Engineer: The target is a fungal cytochrome b5 heme-binding domain-containing protein.

Target sequence: MLWQTYTPAELSRFDGSSEQDKRILMGVQGRVFDVTASAGFYGPGGPYENFAGRDASRGLALQSFDADVLTPTDQPLDTLQDLTQAQKENLQGWLEMYANKYTECGEIRNPPLK

Starting minibinder: SLLEEFEEKIEELIKEFYKEVKKVKNPDEAKEVVREYVQKVKELMEKYEELAAEEGDEEDLEEIKRIAYKLMLSEMKILFELEEMFAKR

Folding the sequences together gives this model.
């Protein structure tokens, strides 16, 4: 898989729901991982479907799947500046686990300013 | 209280989860067991969220969600550990 840069809107298309592209991608702390092999968890109807095609950083840091940990895909990426040290450690631990298990296939960036 | 009832059932699920995890023999079995118990925790949370919302108890509602979400993520961490263990063999 080629390395690509994704905006939040571009990433959101990769949630496992497309008939033409079944890939499921997920953003963690600016890095993008292909979690398609775990579609039973991240795919439609799965217990972690909220993270599919999204920046999961705040959810992993806070250990929450609520809608309020997900930034709308037409808004700038969550800066995560308010995380506690414990929440930063949670996020870092998750990032290491995703990097060990899944293919890293890109980065997530805000769209260019005009 | 609803929160106490929820906590008791969560502890039962945790005990069942570890009992089943000890039986897995390969990564595919590990995935199935973990997915099953993550789903059970989510469904239990949803039941008790509905009950807490009917009583208007927002503090219990938030604590139920916090406990359930944390357990679901902990179960996924255990899957990563199991998959790593099988890869060493």
């Amino acid at each position: 898989m080629l390395w690509q840069t994704y905006t939040p809107a571009e990433l959101s298309r990769f949630d496992g729901s497309s008939e033409q592209d079944k890939r499921i991608l997920m953003g963690v702390q600016g890095r993008v991982f292909d979690v398609t092999a775990s579609a039973g968890f991240y795919g439609p109807g799965g217990p972690y479907e909220n993270f599919a095609g999204r920046d999961a950083s705040r959810g992993l840091a806070l250990q929450s799947f609520d809608a309020d940990v997900l930034t709308p895909t037409d808004q700038p990426l969550d800066t995560l500046q308010d995380l506690t040290q414990a929440q930063k450690e949670n996020l870092q631990g998750w990032l290491e686990m995703y990097a060990n298990k899944y293919t890293e296939c890109g980065e997530i960036r805000n769209p260019p300013l005009k | 209280s609803l929160l106490e009832e929820f906590e008791e059932k969560i502890e039962e699920l945790i005990k069942e989860f570890y009992k089943e995890v000890k039986k897995v023999k390969n990564p595919d079995e590990a995935k199935e067991v973990v997915r099953e118990y993550v789903q059970k925790v989510k469904e239990l949370m949803e039941k008790y969220e509905e009950l807490a919302a009917e009583e208007g108890d927002e503090e219990d509602l938030e604590e139920i969600k916090r406990i359930a979400y944390k357990l679901m993520l902990s179960e996924m961490k255990i899957l990563f550990e199991l998959e790593e263990m099988f890869a060493k063999r």

Analyst: Every structure and change in binding described here is predicted, not measured.

Engineer: Tighter or looser binding after M72Y in the binder?

Analyst: Far looser, by prediction. On helix 3, M72 lies against the target's Y48 and F65, with a backbone hydrogen bond to Y48. The tyrosine variant cannot be placed reliably, perhaps because a rigid ring does not fit where flexible methionine does. The starting design remains the current lead.

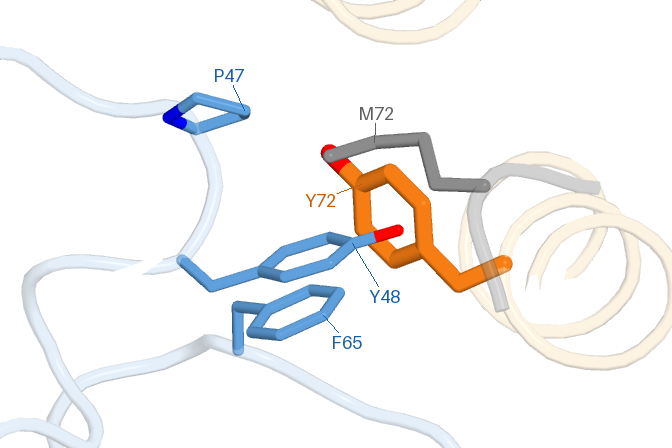
M72Y laid onto the earlier pose, with the old side chain gray, the new one orange and target residues P47, Y48 and F65 blue. Dashes in these pictures mark polar contacts in a single prediction; the discussion ignores those that don't recur across predictions.

Engineer: Summarise the binding consequence of L73D.

Analyst: Reduced binding is predicted. L73, on helix 3, nestles against the target's Q63, F65 and W94. Aspartate makes only a backbone hydrogen bond to Q63, and the binder sits differently. A short, charged side chain probably suits this aromatic surface poorly, so leucine stays.

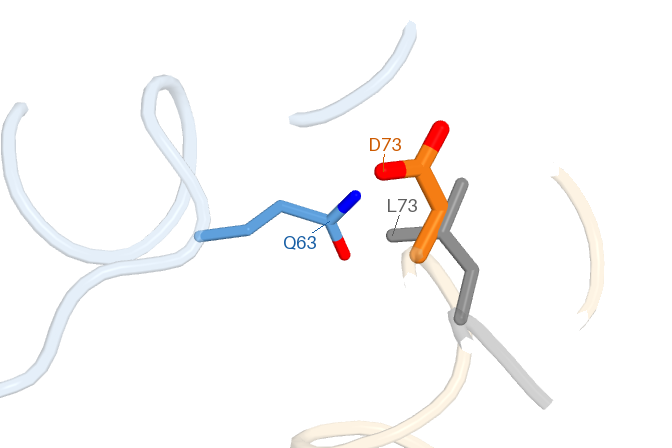
L73D near target Q63, with the old binder laid onto the new pose.

Engineer: Judge R35H: does binding drop?

Analyst: No, predicted binding climbs, and this becomes the current lead. On helix 2, both side chains touch the target's G40 and F41 and hydrogen-bond to the G40 backbone, so the local contacts do not explain the gain. Elsewhere, binder F80 picks up target Y98, which may contribute.

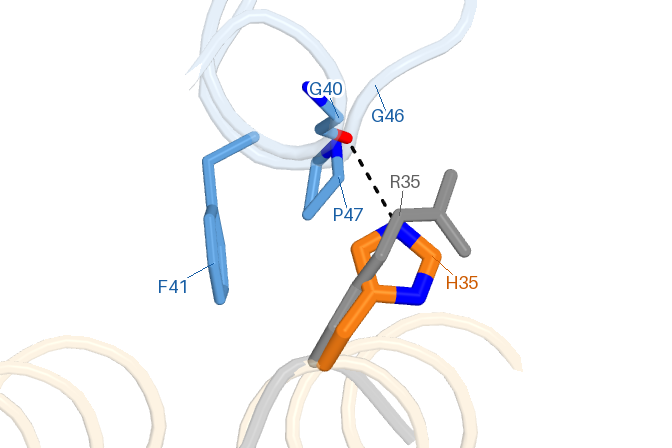
R35H beside target G40, F41, G46 and P47.

Engineer: Is K77R likely to harm binding?

Analyst: No, it is predicted to help, and it joins H35 in the current lead. Arginine keeps this helix 3 position against the target's W94 and M97, while its guanidinium group adds hydrogen bonds to Q63 and N90, a plausible source of the gain. Binder K70 also gains a backbone hydrogen bond to target Q63, although binder Y69 loses its hydrogen bond to target D66.

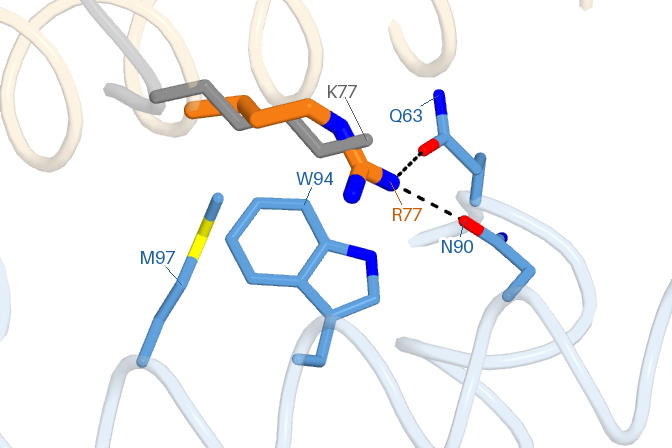
K77R among target Q63, N90, W94 and M97.

Engineer: Tighter or looser after F80Y?

Analyst: Looser in the prediction, so phenylalanine stays. From helix 3, F80 meets the target's W94, M97, Y98, K101 and Y102; tyrosine retains only M97 and K101. Binder K70 and R77 also lose their hydrogen bonds to target Q63. The added hydroxyl may keep the ring from settling among the aromatics.

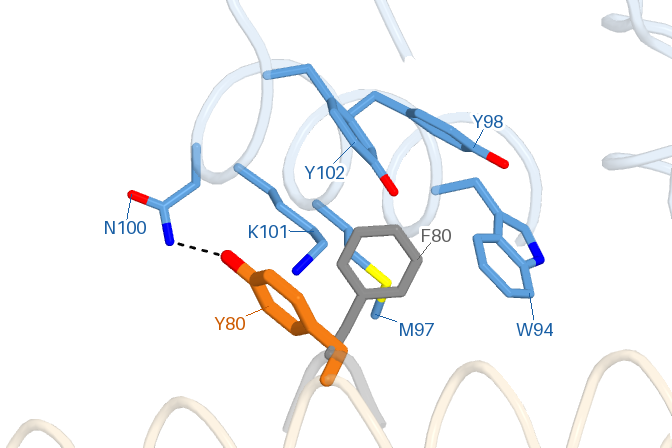
F80Y with target W94, M97, Y98, K101 and Y102.

Engineer: What does M76L mean for binding?

Analyst: Enhanced binding, as modelled, and L76 is carried forward. This helix 3 position keeps the target's Y48 and W94 but lets go of F41. Binder L73 gains target Y48 and S64, while binder M72 loses its packing against Y48 and binder K70 its bond to Q63. Compact, branched leucine may let the helix seat better.

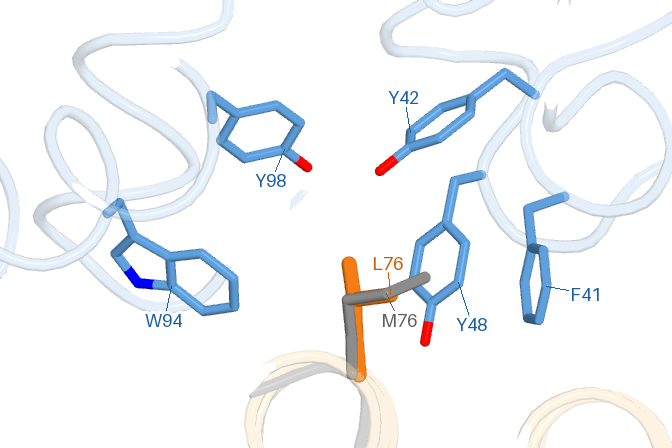
M76L among target F41, Y42, Y48, W94 and Y98.

Engineer: Does binding drop with M72R?

Analyst: Yes, predicted binding drops sharply. In the current lead, M72 rests against the target's P47 and F65 and keeps its backbone hydrogen bond to Y48. Arginine yields no dependable arrangement of the complex. Its length and charge probably both sit badly in this nonpolar spot.

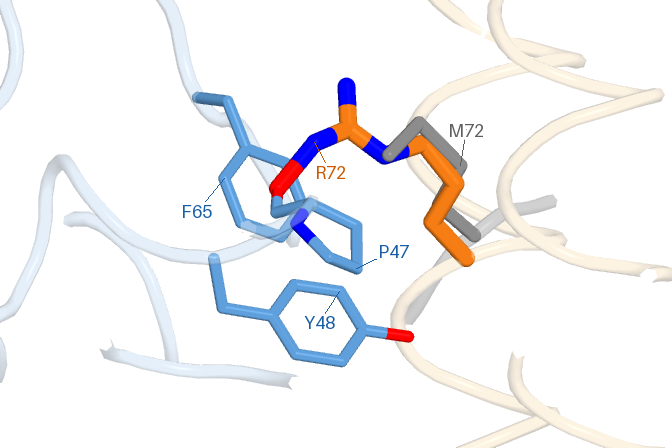
M72R beside target P47, Y48 and F65.

Engineer: Is V38M/Y69W/M72Y likely to be harmful?

Analyst: Yes, it is expected to be very harmful. Binder V38, on helix 2, normally touches target P47 and Y48, while on helix 3, Y69 covers target S64, F65 and D66, and M72 meets P47 and F65. The variant has no trustworthy placement. M72Y was damaging alone and could suffice, but the other substitutions cannot be judged separately.

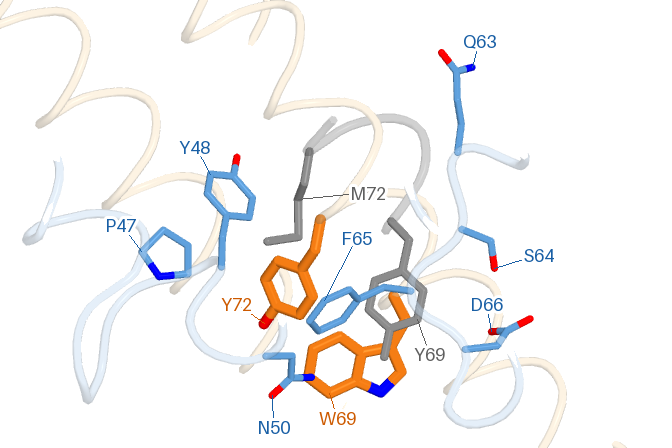
Y69W and M72Y with target P47, Y48, S64, F65 and D66.

Engineer: Tighter or looser after Y69F?

Analyst: Much looser, as computed. The ring leaves the target's D66, keeps S64 and F65, and reaches F51, L60, Q63 and W94. Other contacts shift too: binder L73 loses target Q63 and S64, and binder L76 trades target W94 for F41. The more hydrophobic ring may draw the binder into a poorer overall fit despite its own wider contacts.

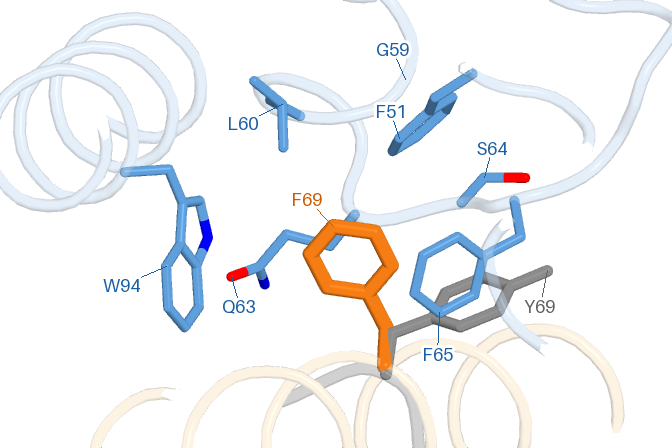
Y69F with target F51, L60, Q63, S64, F65 and W94, the old binder laid onto the new pose.

Engineer: Sum up the effect of L76Q.

Analyst: Greatly reduced predicted binding, so leucine stays. Glutamine keeps the target's Y48 and W94, adds F41 and hydrogen-bonds to Y48. New hydrogen bonds appear elsewhere too, but binder R77 loses its bond to target Q63, and binder L73 loses target Y48 and S64. Burying a polar amide among aromatic rings probably costs more than the new bonds repay.

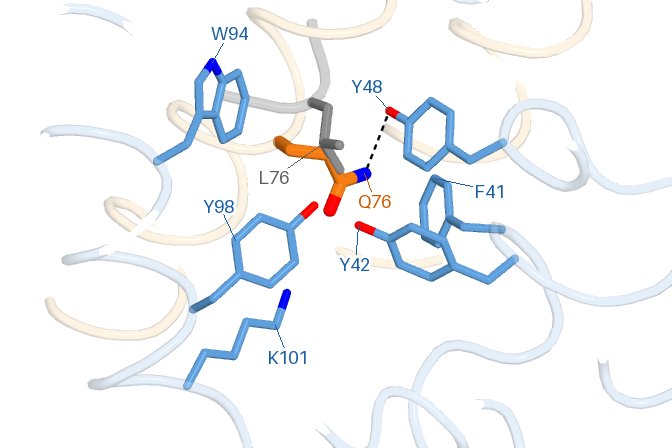
L76Q among target F41, Y42, Y48, W94 and Y98.

Engineer: Judge Q39R: does binding fall?

Analyst: No, it holds steady in the prediction. Q39, on helix 2, only grazes target P47, whereas arginine hydrogen-bonds to the backbone of target G45. Such a peripheral bond may offer little over bonding to water. The current lead is unchanged.

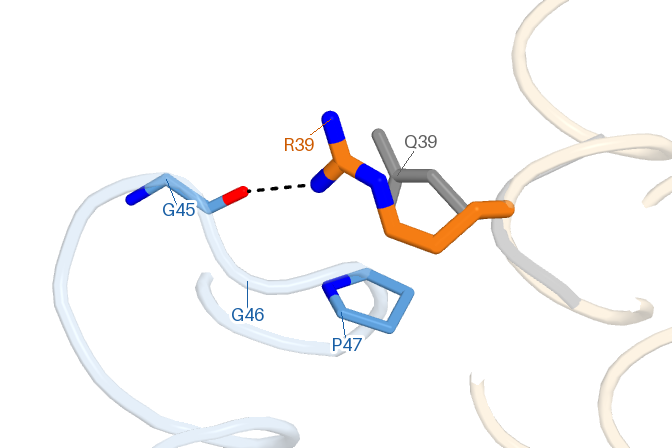
Q39R beside target G45, G46 and P47.

Engineer: Is E84K likely to hurt?

Analyst: No, it is predicted to be neutral, and it is not kept. E84, on helix 3, only brushes target N100, and lysine finds no lasting partner. That may be why reversing the charge matters so little.

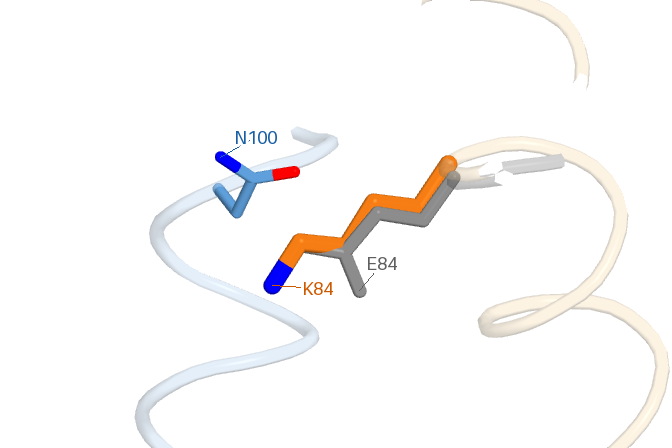
E84K near target N100.

Engineer: Tighter or looser after K42L/M72F/R77H?

Analyst: Far looser, by prediction. Binder K42, on helix 2, merely skims target G45, G46 and P47, but binder M72 sits against P47 and F65, and R77 bonds to target Q63 and N90. With all of them replaced, no reliable binding position emerges. Another ring at 72 is a reasonable suspect, though this trial cannot apportion blame.

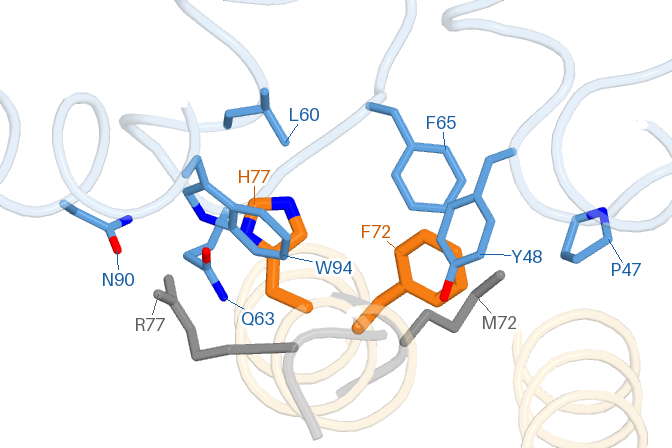
R77H and M72F laid onto the earlier pose, with target P47, Y48, Q63, F65, N90 and W94.

Engineer: Summarise the consequence of Q39M/Y69A/K88S.

Analyst: Enhanced binding is predicted, and all of these enter the current lead. M39 now lies against target P47. A69 keeps target S64 and F65 but gives up D66, and position 88, on helix 3, has no stable target contact before or after. Binder K65 loses its salt bridge to D66, and binder L73 loses S64. Nonpolar contact at 39 or reduced bulk at 69 might help, but no substitution earns the credit alone.

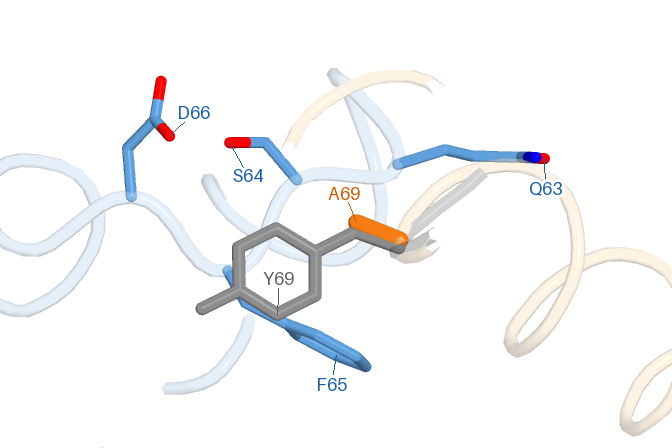
Y69A beside target Q63, S64, F65 and D66.

Engineer: Does binding drop with E75I?

Analyst: No, modelled binding holds steady. Although position 75 is on helix 3, neither glutamate nor isoleucine engages the target consistently, so the added hydrophobic surface seems to have nothing to meet. E75 stays.

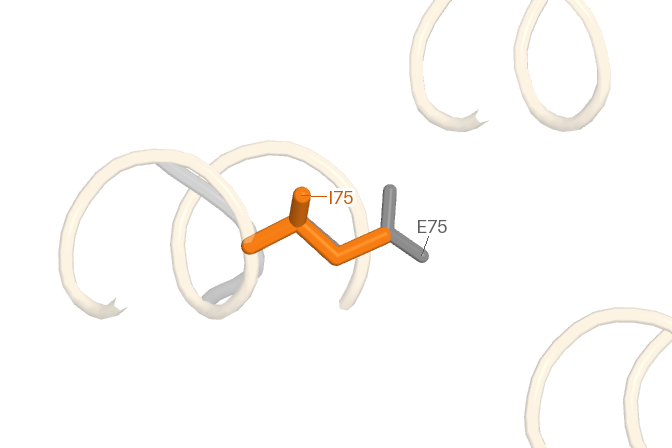
E75I, with no target residue close enough to be drawn.

Engineer: Is S74N likely to be harmful?

Analyst: No, the prediction is neutral. Serine, on helix 3, hardly reaches target Q63, and the longer asparagine hydrogen-bonds to it. The bond may only repay the cost of shedding water and fixing the side chain. S74 stays.

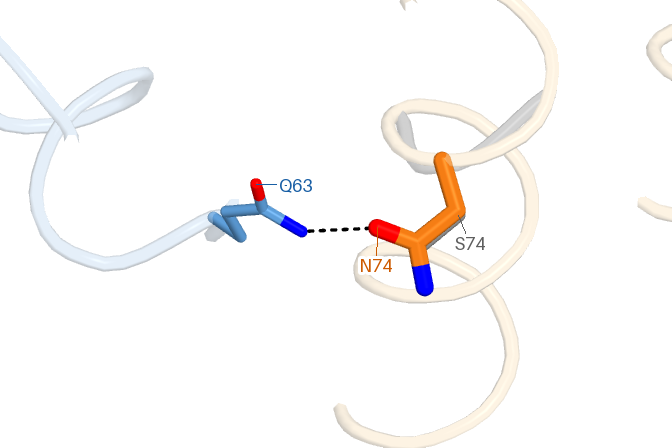
S74N beside target Q63.

Engineer: Tighter or looser after K31E?

Analyst: Neither, really, as computed. Lysine, on helix 2, makes glancing contact with target F41. Glutamate rests against that ring, but a carboxylate probably gains little from a nonpolar neighbour. The current lead stands.

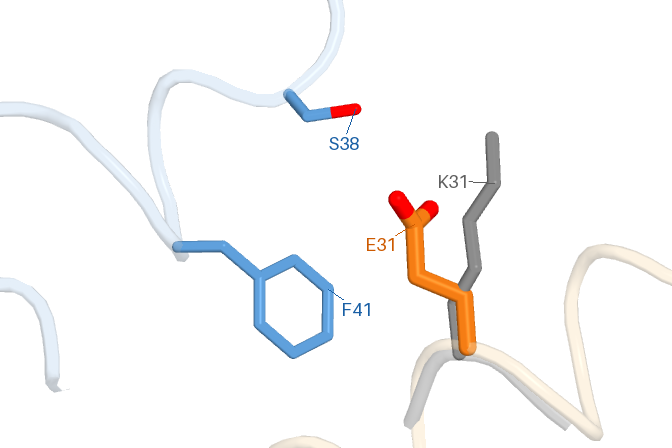
K31E near target S38 and F41.

Engineer: What is the binding consequence of V38A?

Analyst: Essentially unaltered predicted binding, so valine stays. Alanine still meets the target's P47 and Y48. Binder H35 gains target P47, and binder K42 gains a hydrogen bond to the target's G46 backbone and a salt bridge with its E49. These may offset the smaller side chain.

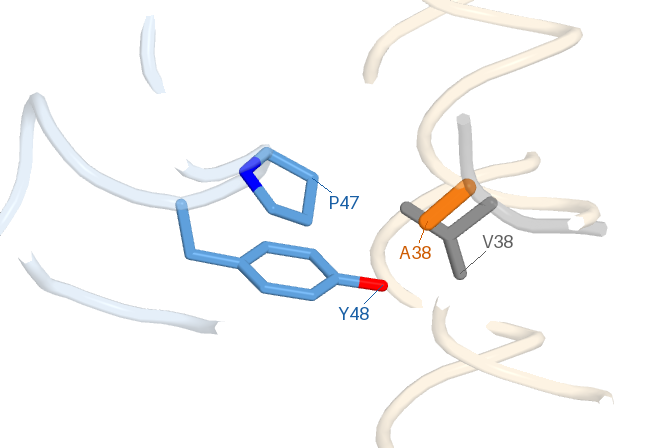
V38A beside target P47 and Y48.

Engineer: Judge V21I: does binding drop?

Analyst: No, it is expected to hold steady. Position 21 is on helix 1, where neither residue has a lasting contact with the target. The substitution is not carried forward.

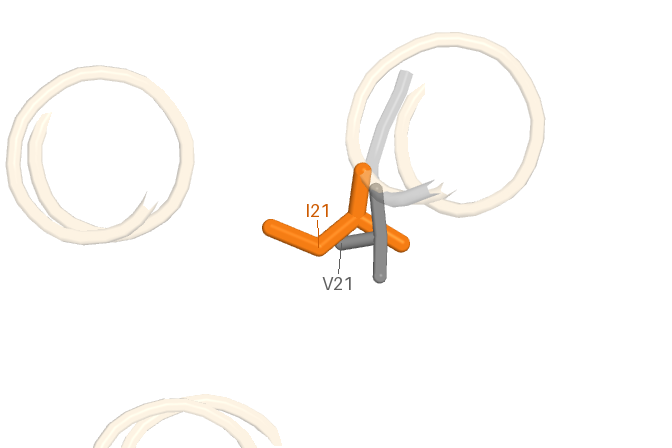
V21I, with no target residue near enough to be shown.

Engineer: Which design is best overall?

Analyst: The one carrying R35H/Q39M/Y69A/M76L/K77R/K88S. It is predicted to bind far better than the starting design, and its interface is modelled with confidence.

Final sequence: SLLEEFEEKIEELIKEFYKEVKKVKNPDEAKEVVHEYVMKVKELMEKYEELAAEEGDEEDLEEIKRIAAKLMLSELRILFELEEMFASR

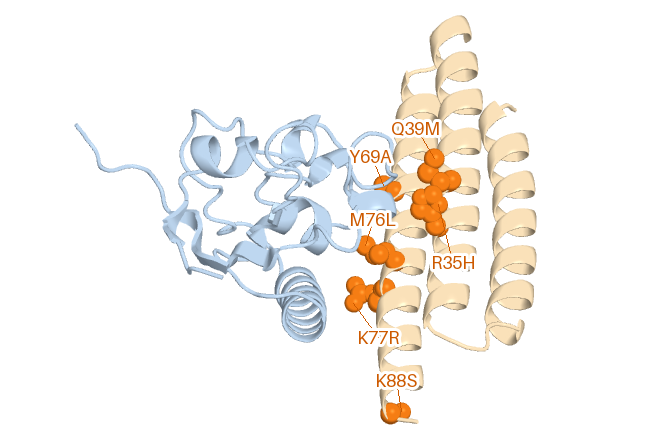
The whole final complex, with the target pale blue, the binder pale orange and side chains that differ from the start as orange spheres.

Engineer: What does this target want from a binder?

Analyst: The predictions favor a closely fitted nonpolar face on helix 3. That means methionine at 72 against the target's P47 and F65, leucines at 73 and 76 against its Y48 and W94, and phenylalanine at 80 among its W94, M97, Y98 and Y102. Arginine suits 77, where it combines packing with hydrogen bonds to target Q63 and N90. Binder L79 against target F41 and the salt bridge from binder E83 to target K101 persist, though neither position is varied.

On helix 2, they favor histidine at 35 beside target G40 and F41, and accept valine or alanine at 38. Methionine at 39 and alanine at 69 are supported only as a set with S88.

They disfavor tyrosine or arginine at 72, aspartate at 73, glutamine at 76, an added hydroxyl at 80 and phenylalanine at 69. Extra hydrogen bonds or charge reversals at the rim change predicted binding little, so the fit against the target's aromatic surface comes first.